Client: The target is a bacterial TfoX C-terminal domain-containing protein, with this sequence: MTQRLRDLKGFGPKSEVIFAQVGIHSVAEFMAIDPFDLYKILKQQVKGTGLNSIYAIIGAREGLHWLEVSRTRKTEILLRLDDMGIAPK

The starting nanobody is: QGQLVESGGGLVQPGGSLRLSCADAGSTTNVIFKAWYRQAPGKERELVARIKIDGGTAYADFVKGRFTISRDNAKSTLYLQMNSLKPEDTAMYYCARGDVPEAILRFYWGQGTRVTVSA

In silico complex, binder last:
């Protein structure tokens, strides 16, 4: 059975619409791109992209709820985003 | 964009090794990663390994240290060194490139090279 993006943890039909806007149409494509590179692309192309998006991307890849990612890894993630020049203020 | 052409597949016994090559003459200006995927009969295509333009690598869990992705930028060639091969590794192996020319990810795929691991 073909796994759809909407079948990943924390994703639904809206997720599929959003990822299609940036050229991602399958789980196989989603899995190849580094989560932080994907987040950067989303910030550039999708209005309203916030920190919850990076938590959700990581969660979907690892089978974790995005709140768990936020609770346990927020500091690490923010440091990485700061290194990339795209951290929130 | 250029074409991706895989080579190096073949028949090998369990425990054996193969080195896959992918010729990719495309521009590197917008490339963010290159990757190897595989697809066994009746299964979905799955990521095997990815190398970012900056050299960072990632591997699928099933690789477990047996495969190494690398590149030779001077030859525009991507490699997958496959060691300790198992029958489960039998699949068509595909080279892929992800480009982001205008903040939209574009994927380019090769035709594939067959790997068969059997006694």

Consultant: All structures and binding effects discussed here are computed predictions, not laboratory measurements.

Client: Numbering sequentially along each chain, the binder's Arg50 in CDR2 hydrogen-bonds to the backbone of target Ala32 and forms a salt bridge with target Asp34. Would R50I leave the nanobody binding any differently from the start?

Consultant: Yes, far more weakly, the predictions say. No reliable binding arrangement emerges, probably because isoleucine supplies neither the positive charge nor the side-chain hydrogen bond. The start remains the running best.

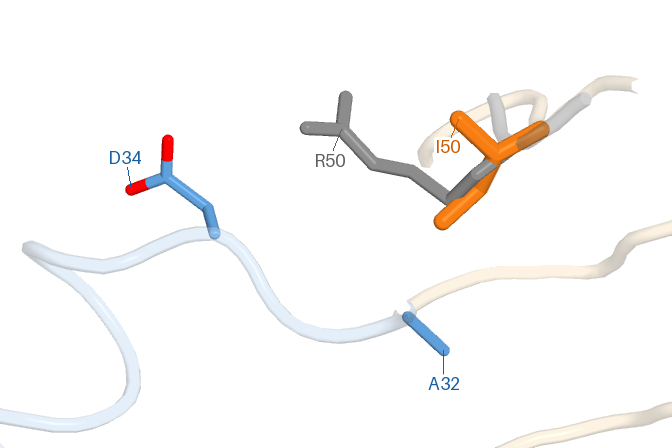
R50I beside target Ala32 and Asp34, with the old side chain gray, the new one orange and target residues blue. These views use one predicted model apiece and draw its polar contacts as dashes; some don't hold up in repeat predictions, and the text doesn't count them.

Client: Glu102 in CDR3 only grazes target Gln45. If E102G were the only difference from the running best, would binding remain the same?

Consultant: Yes, it is predicted to stay about the same. Gly102 makes no lasting contact, and binder Leu105 takes over from Val100 against target Ile41. The glutamate seems to contribute little, and the replacement is not kept.

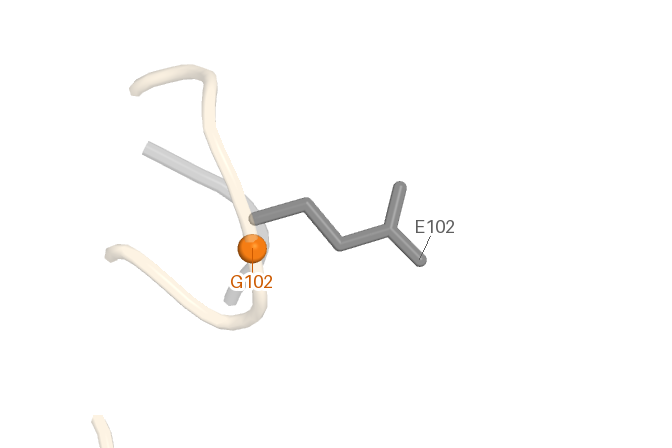
E102G, with no target residue near enough to show.

Client: Ile53 and Ala58 in CDR2 have no consistent contact with the target. Say whether I53L with A58D raises binding.

Consultant: It doesn't; it lowers predicted binding sharply, leaving no dependable complex. The contacts don't explain this, and neither replacement can be blamed individually. Both are dropped.

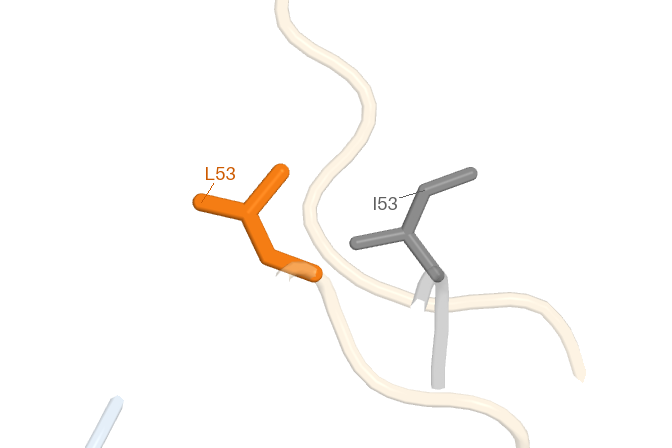
I53L, with no target residue in range.

Client: Val100 in CDR3 rests against target Ile41. Can you tell me whether V100L improves or worsens binding?

Consultant: It improves predicted binding, and this design becomes the running best. Leu100 still meets Ile41, while binder Leu105 gains target Gly23 and Ile41, and binder Phe107 gains target Ile24. The longer side chain may help the loop settle against this hydrophobic surface.

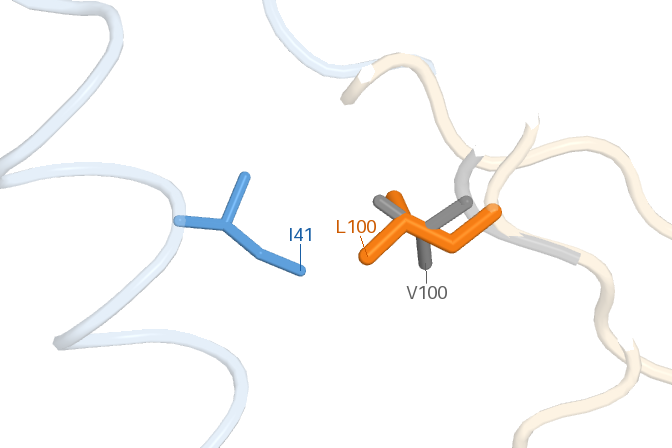
V100L beside target Ile41.

Client: Ile104 in CDR3 lies against target Val22. Would I104R make the nanobody bind any differently from the running best?

Consultant: No, essentially no differently in the prediction. Arg104 hydrogen-bonds to the backbones of target Ala20 and Gln21 and leans on Gly23. These polar contacts perhaps just offset the lost hydrophobic one, and Ile104 stays.

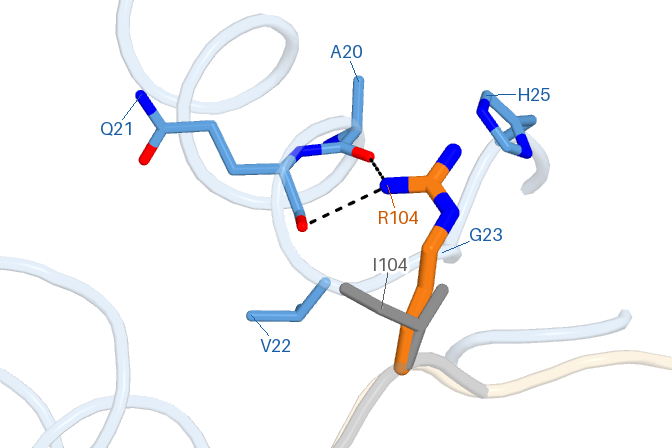
I104R among target Ala20, Gln21, Val22, Gly23 and His25.

Client: Ala103 in CDR3 sits against target Gln45. With A103G as the only difference, would binding remain the same?

Consultant: No, it is expected to increase, so A103G joins V100L in the running best. Gly103 only brushes target Ile41 and Gln45, so the contacts don't account for the gain. Glycine may allow the loop a more comfortable turn.

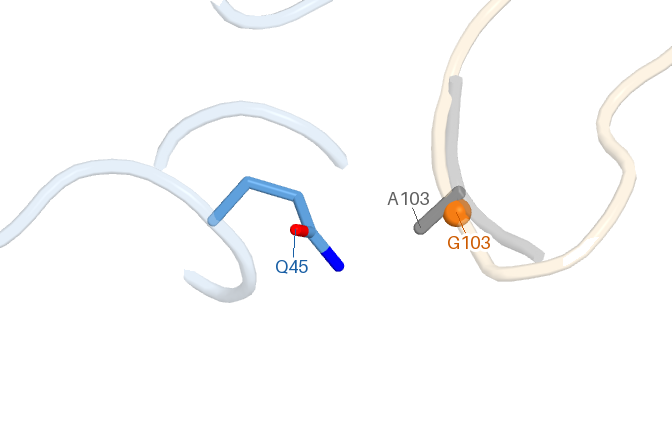
A103G beside target Gln45.

Client: Phe33 in CDR1 covers target Ala32 and Ile33, while Phe107 in CDR3 meets target Ile24 and Glu29. Say whether F33Y with F107R raises binding.

Consultant: It doesn't; computed binding falls steeply, and the nanobody has no convincing placement. Both replacements add polarity where a nonpolar ring lay against the target, which may spoil the fit, but their effects can't be separated. Both phenylalanines stay.

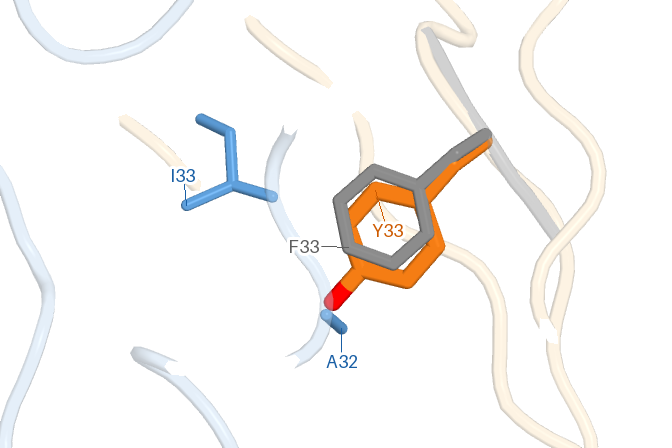
F33Y overlaid on the earlier design's pose, with target Ala32 and Ile33.

Client: In the running best, binder Arg50 hydrogen-bonds to the backbone of target Ala32. Does R50F improve or worsen binding?

Consultant: It greatly worsens predicted binding, with no trustworthy complex to inspect. Phenylalanine and isoleucine fare alike here, suggesting that hydrophobic bulk cannot stand in for arginine's charged, hydrogen-bonding tip. Arg50 is retained.

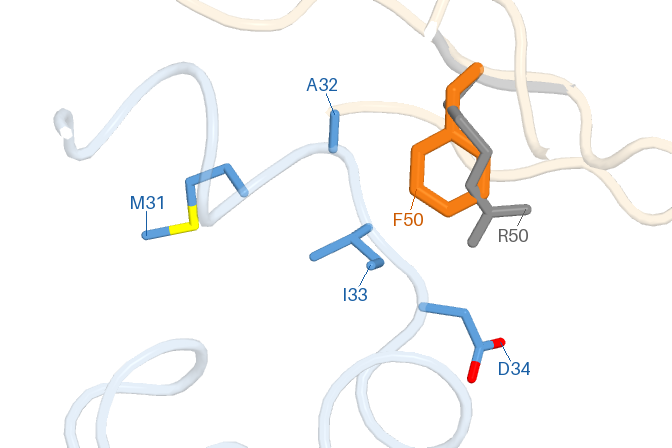
R50F overlaid on the earlier design's pose, with target Met31, Ala32, Ile33 and Asp34.

Client: Lys52 in CDR2 lies against target Asp34 and forms salt bridges with it and Asp37, though the target's positive Arg80 is close. Would K52Y leave binding any different?

Consultant: Yes, it is modelled as much weaker, and the binding position becomes uncertain. Tyrosine removes any repulsion from Arg80, but giving up the attraction to the aspartates probably costs far more. Lys52 stays.

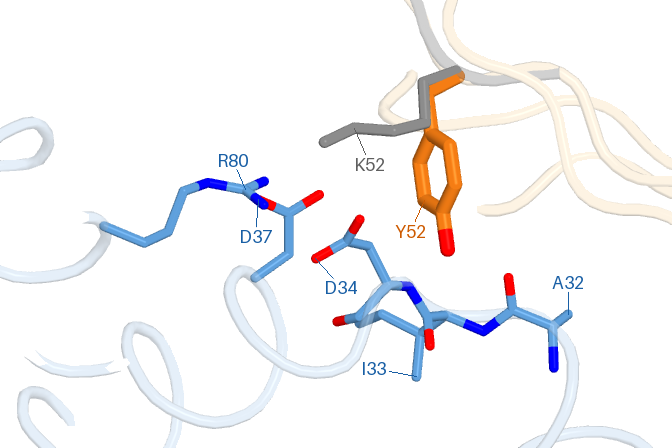
K52Y overlaid on the earlier design's pose, with target Ala32, Ile33, Asp34, Asp37 and Arg80.

Client: Neither Gly98 nor Pro101 in CDR3 keeps in touch with the target. If G98V and P101I were the only differences, would binding remain the same?

Consultant: No, predicted binding increases, and both enter the running best. Neither new residue makes a stable target contact. Elsewhere, binder Ile104, Leu105 and Phe107 ease away from target Val22, Gly23 and Ile24, respectively. The contacts thus offer no explanation; a change in loop shape is possible, and neither replacement earns the credit alone.

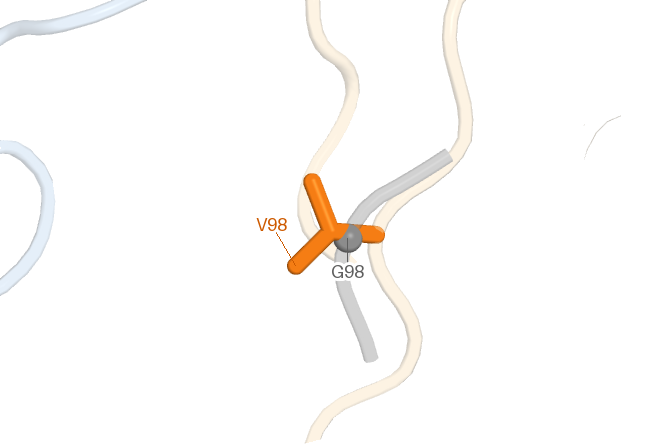
G98V, with no target residue close enough to appear.

Client: Binder Phe33 still rests on target Ala32 and Ile33. Say whether F33R raises binding.

Consultant: It doesn't; it lowers modelled binding substantially, so Phe33 stays. Arg33 hydrogen-bonds to the backbone of target Ala32, and CDR3 gains some contacts. However, the ring's packing is gone, framework Tyr37 loses its hold on target Ala28, and framework Leu47 leaves target Ala32. The ring probably helps seat the neighbouring framework, a role the new hydrogen bond doesn't fill.

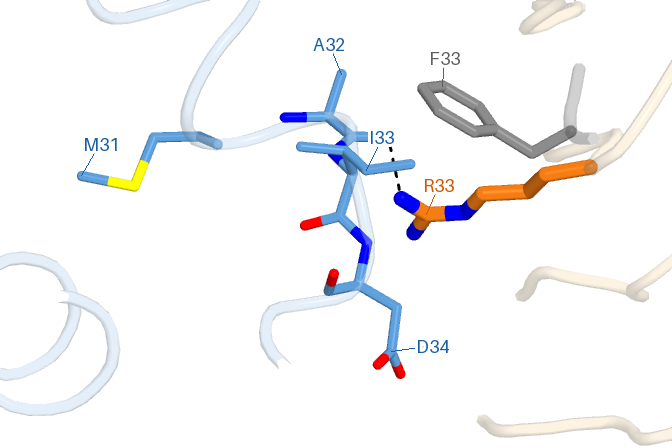
F33R beside target Met31, Ala32, Ile33 and Asp34.

Client: Binder Ile53 has no persistent contact, and Ile104 now just skims target Gln21, Val22 and Gly23. Can you tell me whether I53K with I104R improves or worsens binding?

Consultant: Neither; the prediction looks neutral. Lys53 doesn't engage the target, while Arg104 hydrogen-bonds to the backbone of target Ala20. Both positions may be exposed enough to accept a charge, but neither replacement is carried forward.

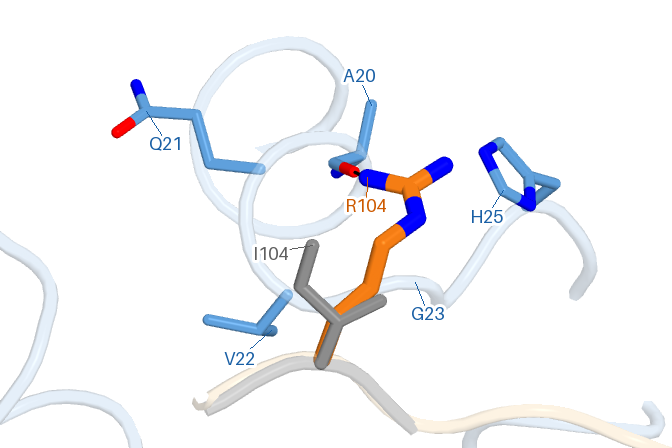
I104R with target Ala20, Gln21, Val22, Gly23 and His25.

Client: Given that light touch from binder Ile104, would I104M leave the nanobody binding any differently?

Consultant: No, essentially no differently, as computed. Met104 settles more closely against target Gln21, Val22 and Gly23. With isoleucine, arginine and methionine all faring similarly, this position is probably peripheral, where extra contact adds little. The running best is unchanged.

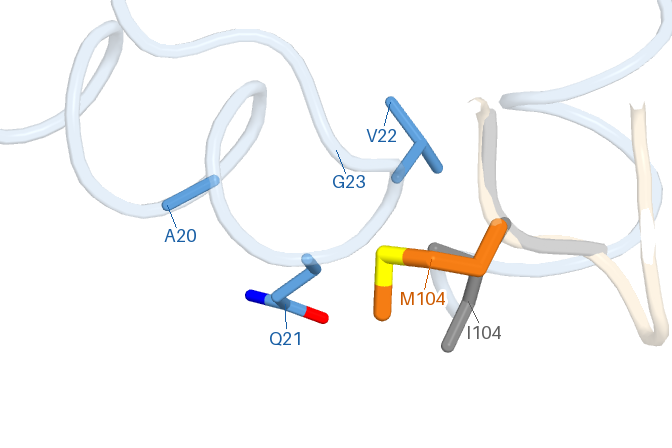
I104M beside target Ala20, Gln21, Val22 and Gly23.

Client: Binder Phe107 lies against target Glu29. If F107E were the only difference, would binding remain the same?

Consultant: No, a large decrease is predicted, with no well-defined complex. The replacement removes a broad ring and would put a negative charge beside Glu29, so lost packing and repulsion are both plausible causes. Phe107 stays.

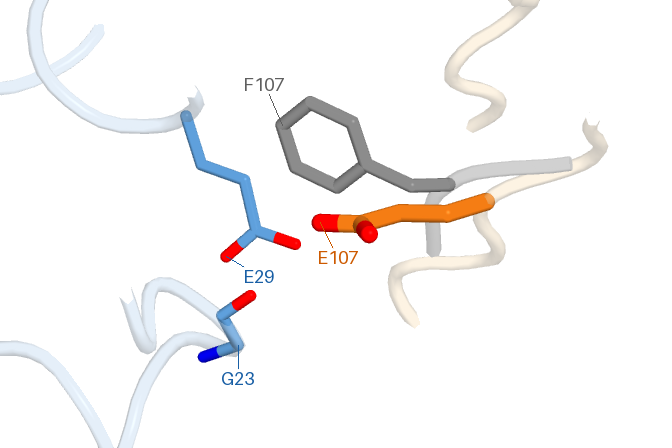
F107E overlaid on the earlier design's pose, with target Gly23 and Glu29.

Client: Binder Lys52 still pairs with target Asp34 and Asp37, near target Arg80. Say whether K52R raises binding.

Consultant: It doesn't; predicted binding is flat. Arg52 keeps the salt bridge to Asp37 and touches Asp34 without bridging to it. The close approach to Arg80 disappears, and binder Ile32 picks up target Asp37. Set beside the tyrosine result, this suggests that positive charge matters more than its exact geometry. Lys52 remains.

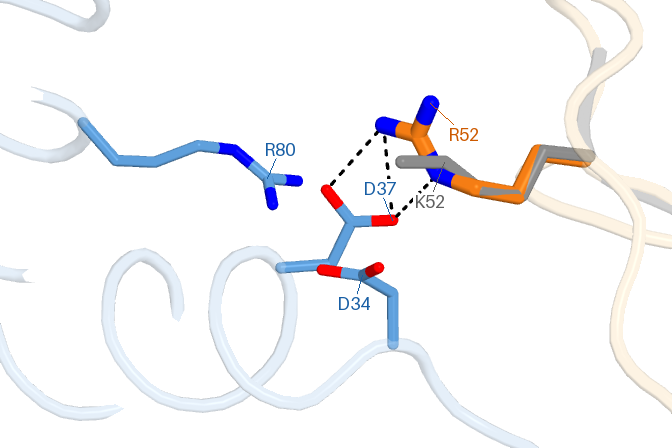
K52R with target Asp34, Asp37 and Arg80.

Client: Leu105 in CDR3 makes a backbone-to-backbone hydrogen bond with target Val22 and nestles against target Ile24, Ile33 and Ile41, while binder Phe107 meets target Glu29. Does L105M with F107V improve or worsen binding?

Consultant: It worsens predicted binding, although Met105 and Val107 keep the same partners. Flexible methionine may fit the isoleucines less snugly, or valine may cover less surface than the ring. This design cannot tell those apart, and neither replacement is kept.

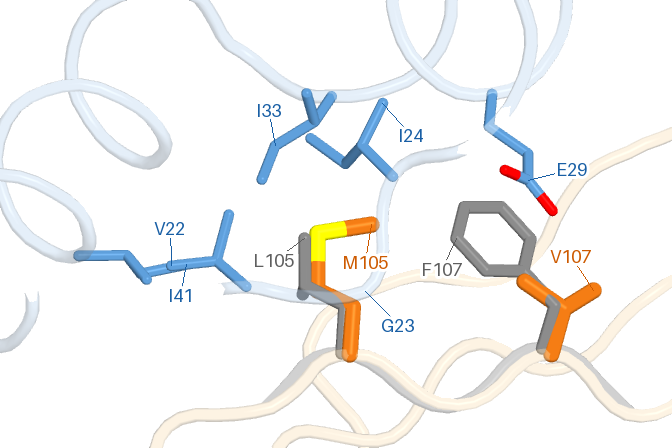
L105M and F107V with target Val22, Gly23, Ile24, Glu29, Ile33 and Ile41.

Client: Binder Glu102 makes only glancing contact with target Gln45. Would E102A leave binding any different from the running best?

Consultant: No, it is expected to be essentially the same. Ala102 brushes Gln45 just as lightly. As with glycine, removing the acidic side chain seems to matter little, and Glu102 stays.

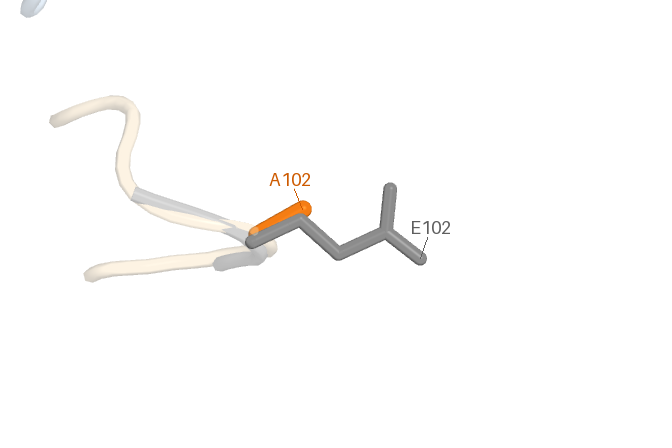
E102A, with no target residue near enough to draw.

Client: Which design is best overall?

Consultant: The one carrying G98V, V100L, P101I and A103G, all in CDR3. It is predicted to bind far better than the start, with a confidently modelled interface. Its sequence is: QGQLVESGGGLVQPGGSLRLSCADAGSTTNVIFKAWYRQAPGKERELVARIKIDGGTAYADFVKGRFTISRDNAKSTLYLQMNSLKPEDTAMYYCARVDLIEGILRFYWGQGTRVTVSA

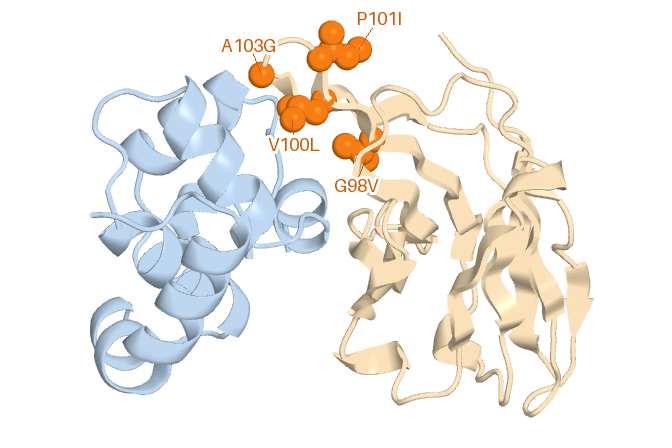
The whole final complex, with the target pale blue, the binder pale orange and side chains that differ from the start as orange spheres.

Client: What does this target want from a binder?

Consultant: The predictions favor hydrophobic packing next to positive charge. On the charged side, they favor binder Arg50 reaching target Asp34 and the Ala32 backbone, and lysine or arginine at binder position 52 facing target Asp34 and Asp37.

For packing, they favor binder Phe33 over target Ala32 and Ile33, and binder Phe107 against target Glu29. Binder Leu105 sits among target Ile24, Ile33 and Ile41, with its backbone bonded to target Val22. The framework takes part too, with Tyr37, Glu44 and Leu47 meeting target Ala28, Thr2 and Ala32, respectively.

Within CDR3, the predictions prefer leucine to valine at 100, against target Ile41, along with glycine at 103 and the Val98 and Ile101 pair. Positions 102 and 104 tolerate the replacements tried. They argue against uncharged hydrophobic or aromatic residues at binder positions 50 and 52, arginine at 33 and glutamate at 107, as well as the pairs I53L with A58D, F33Y with F107R, and L105M with F107V.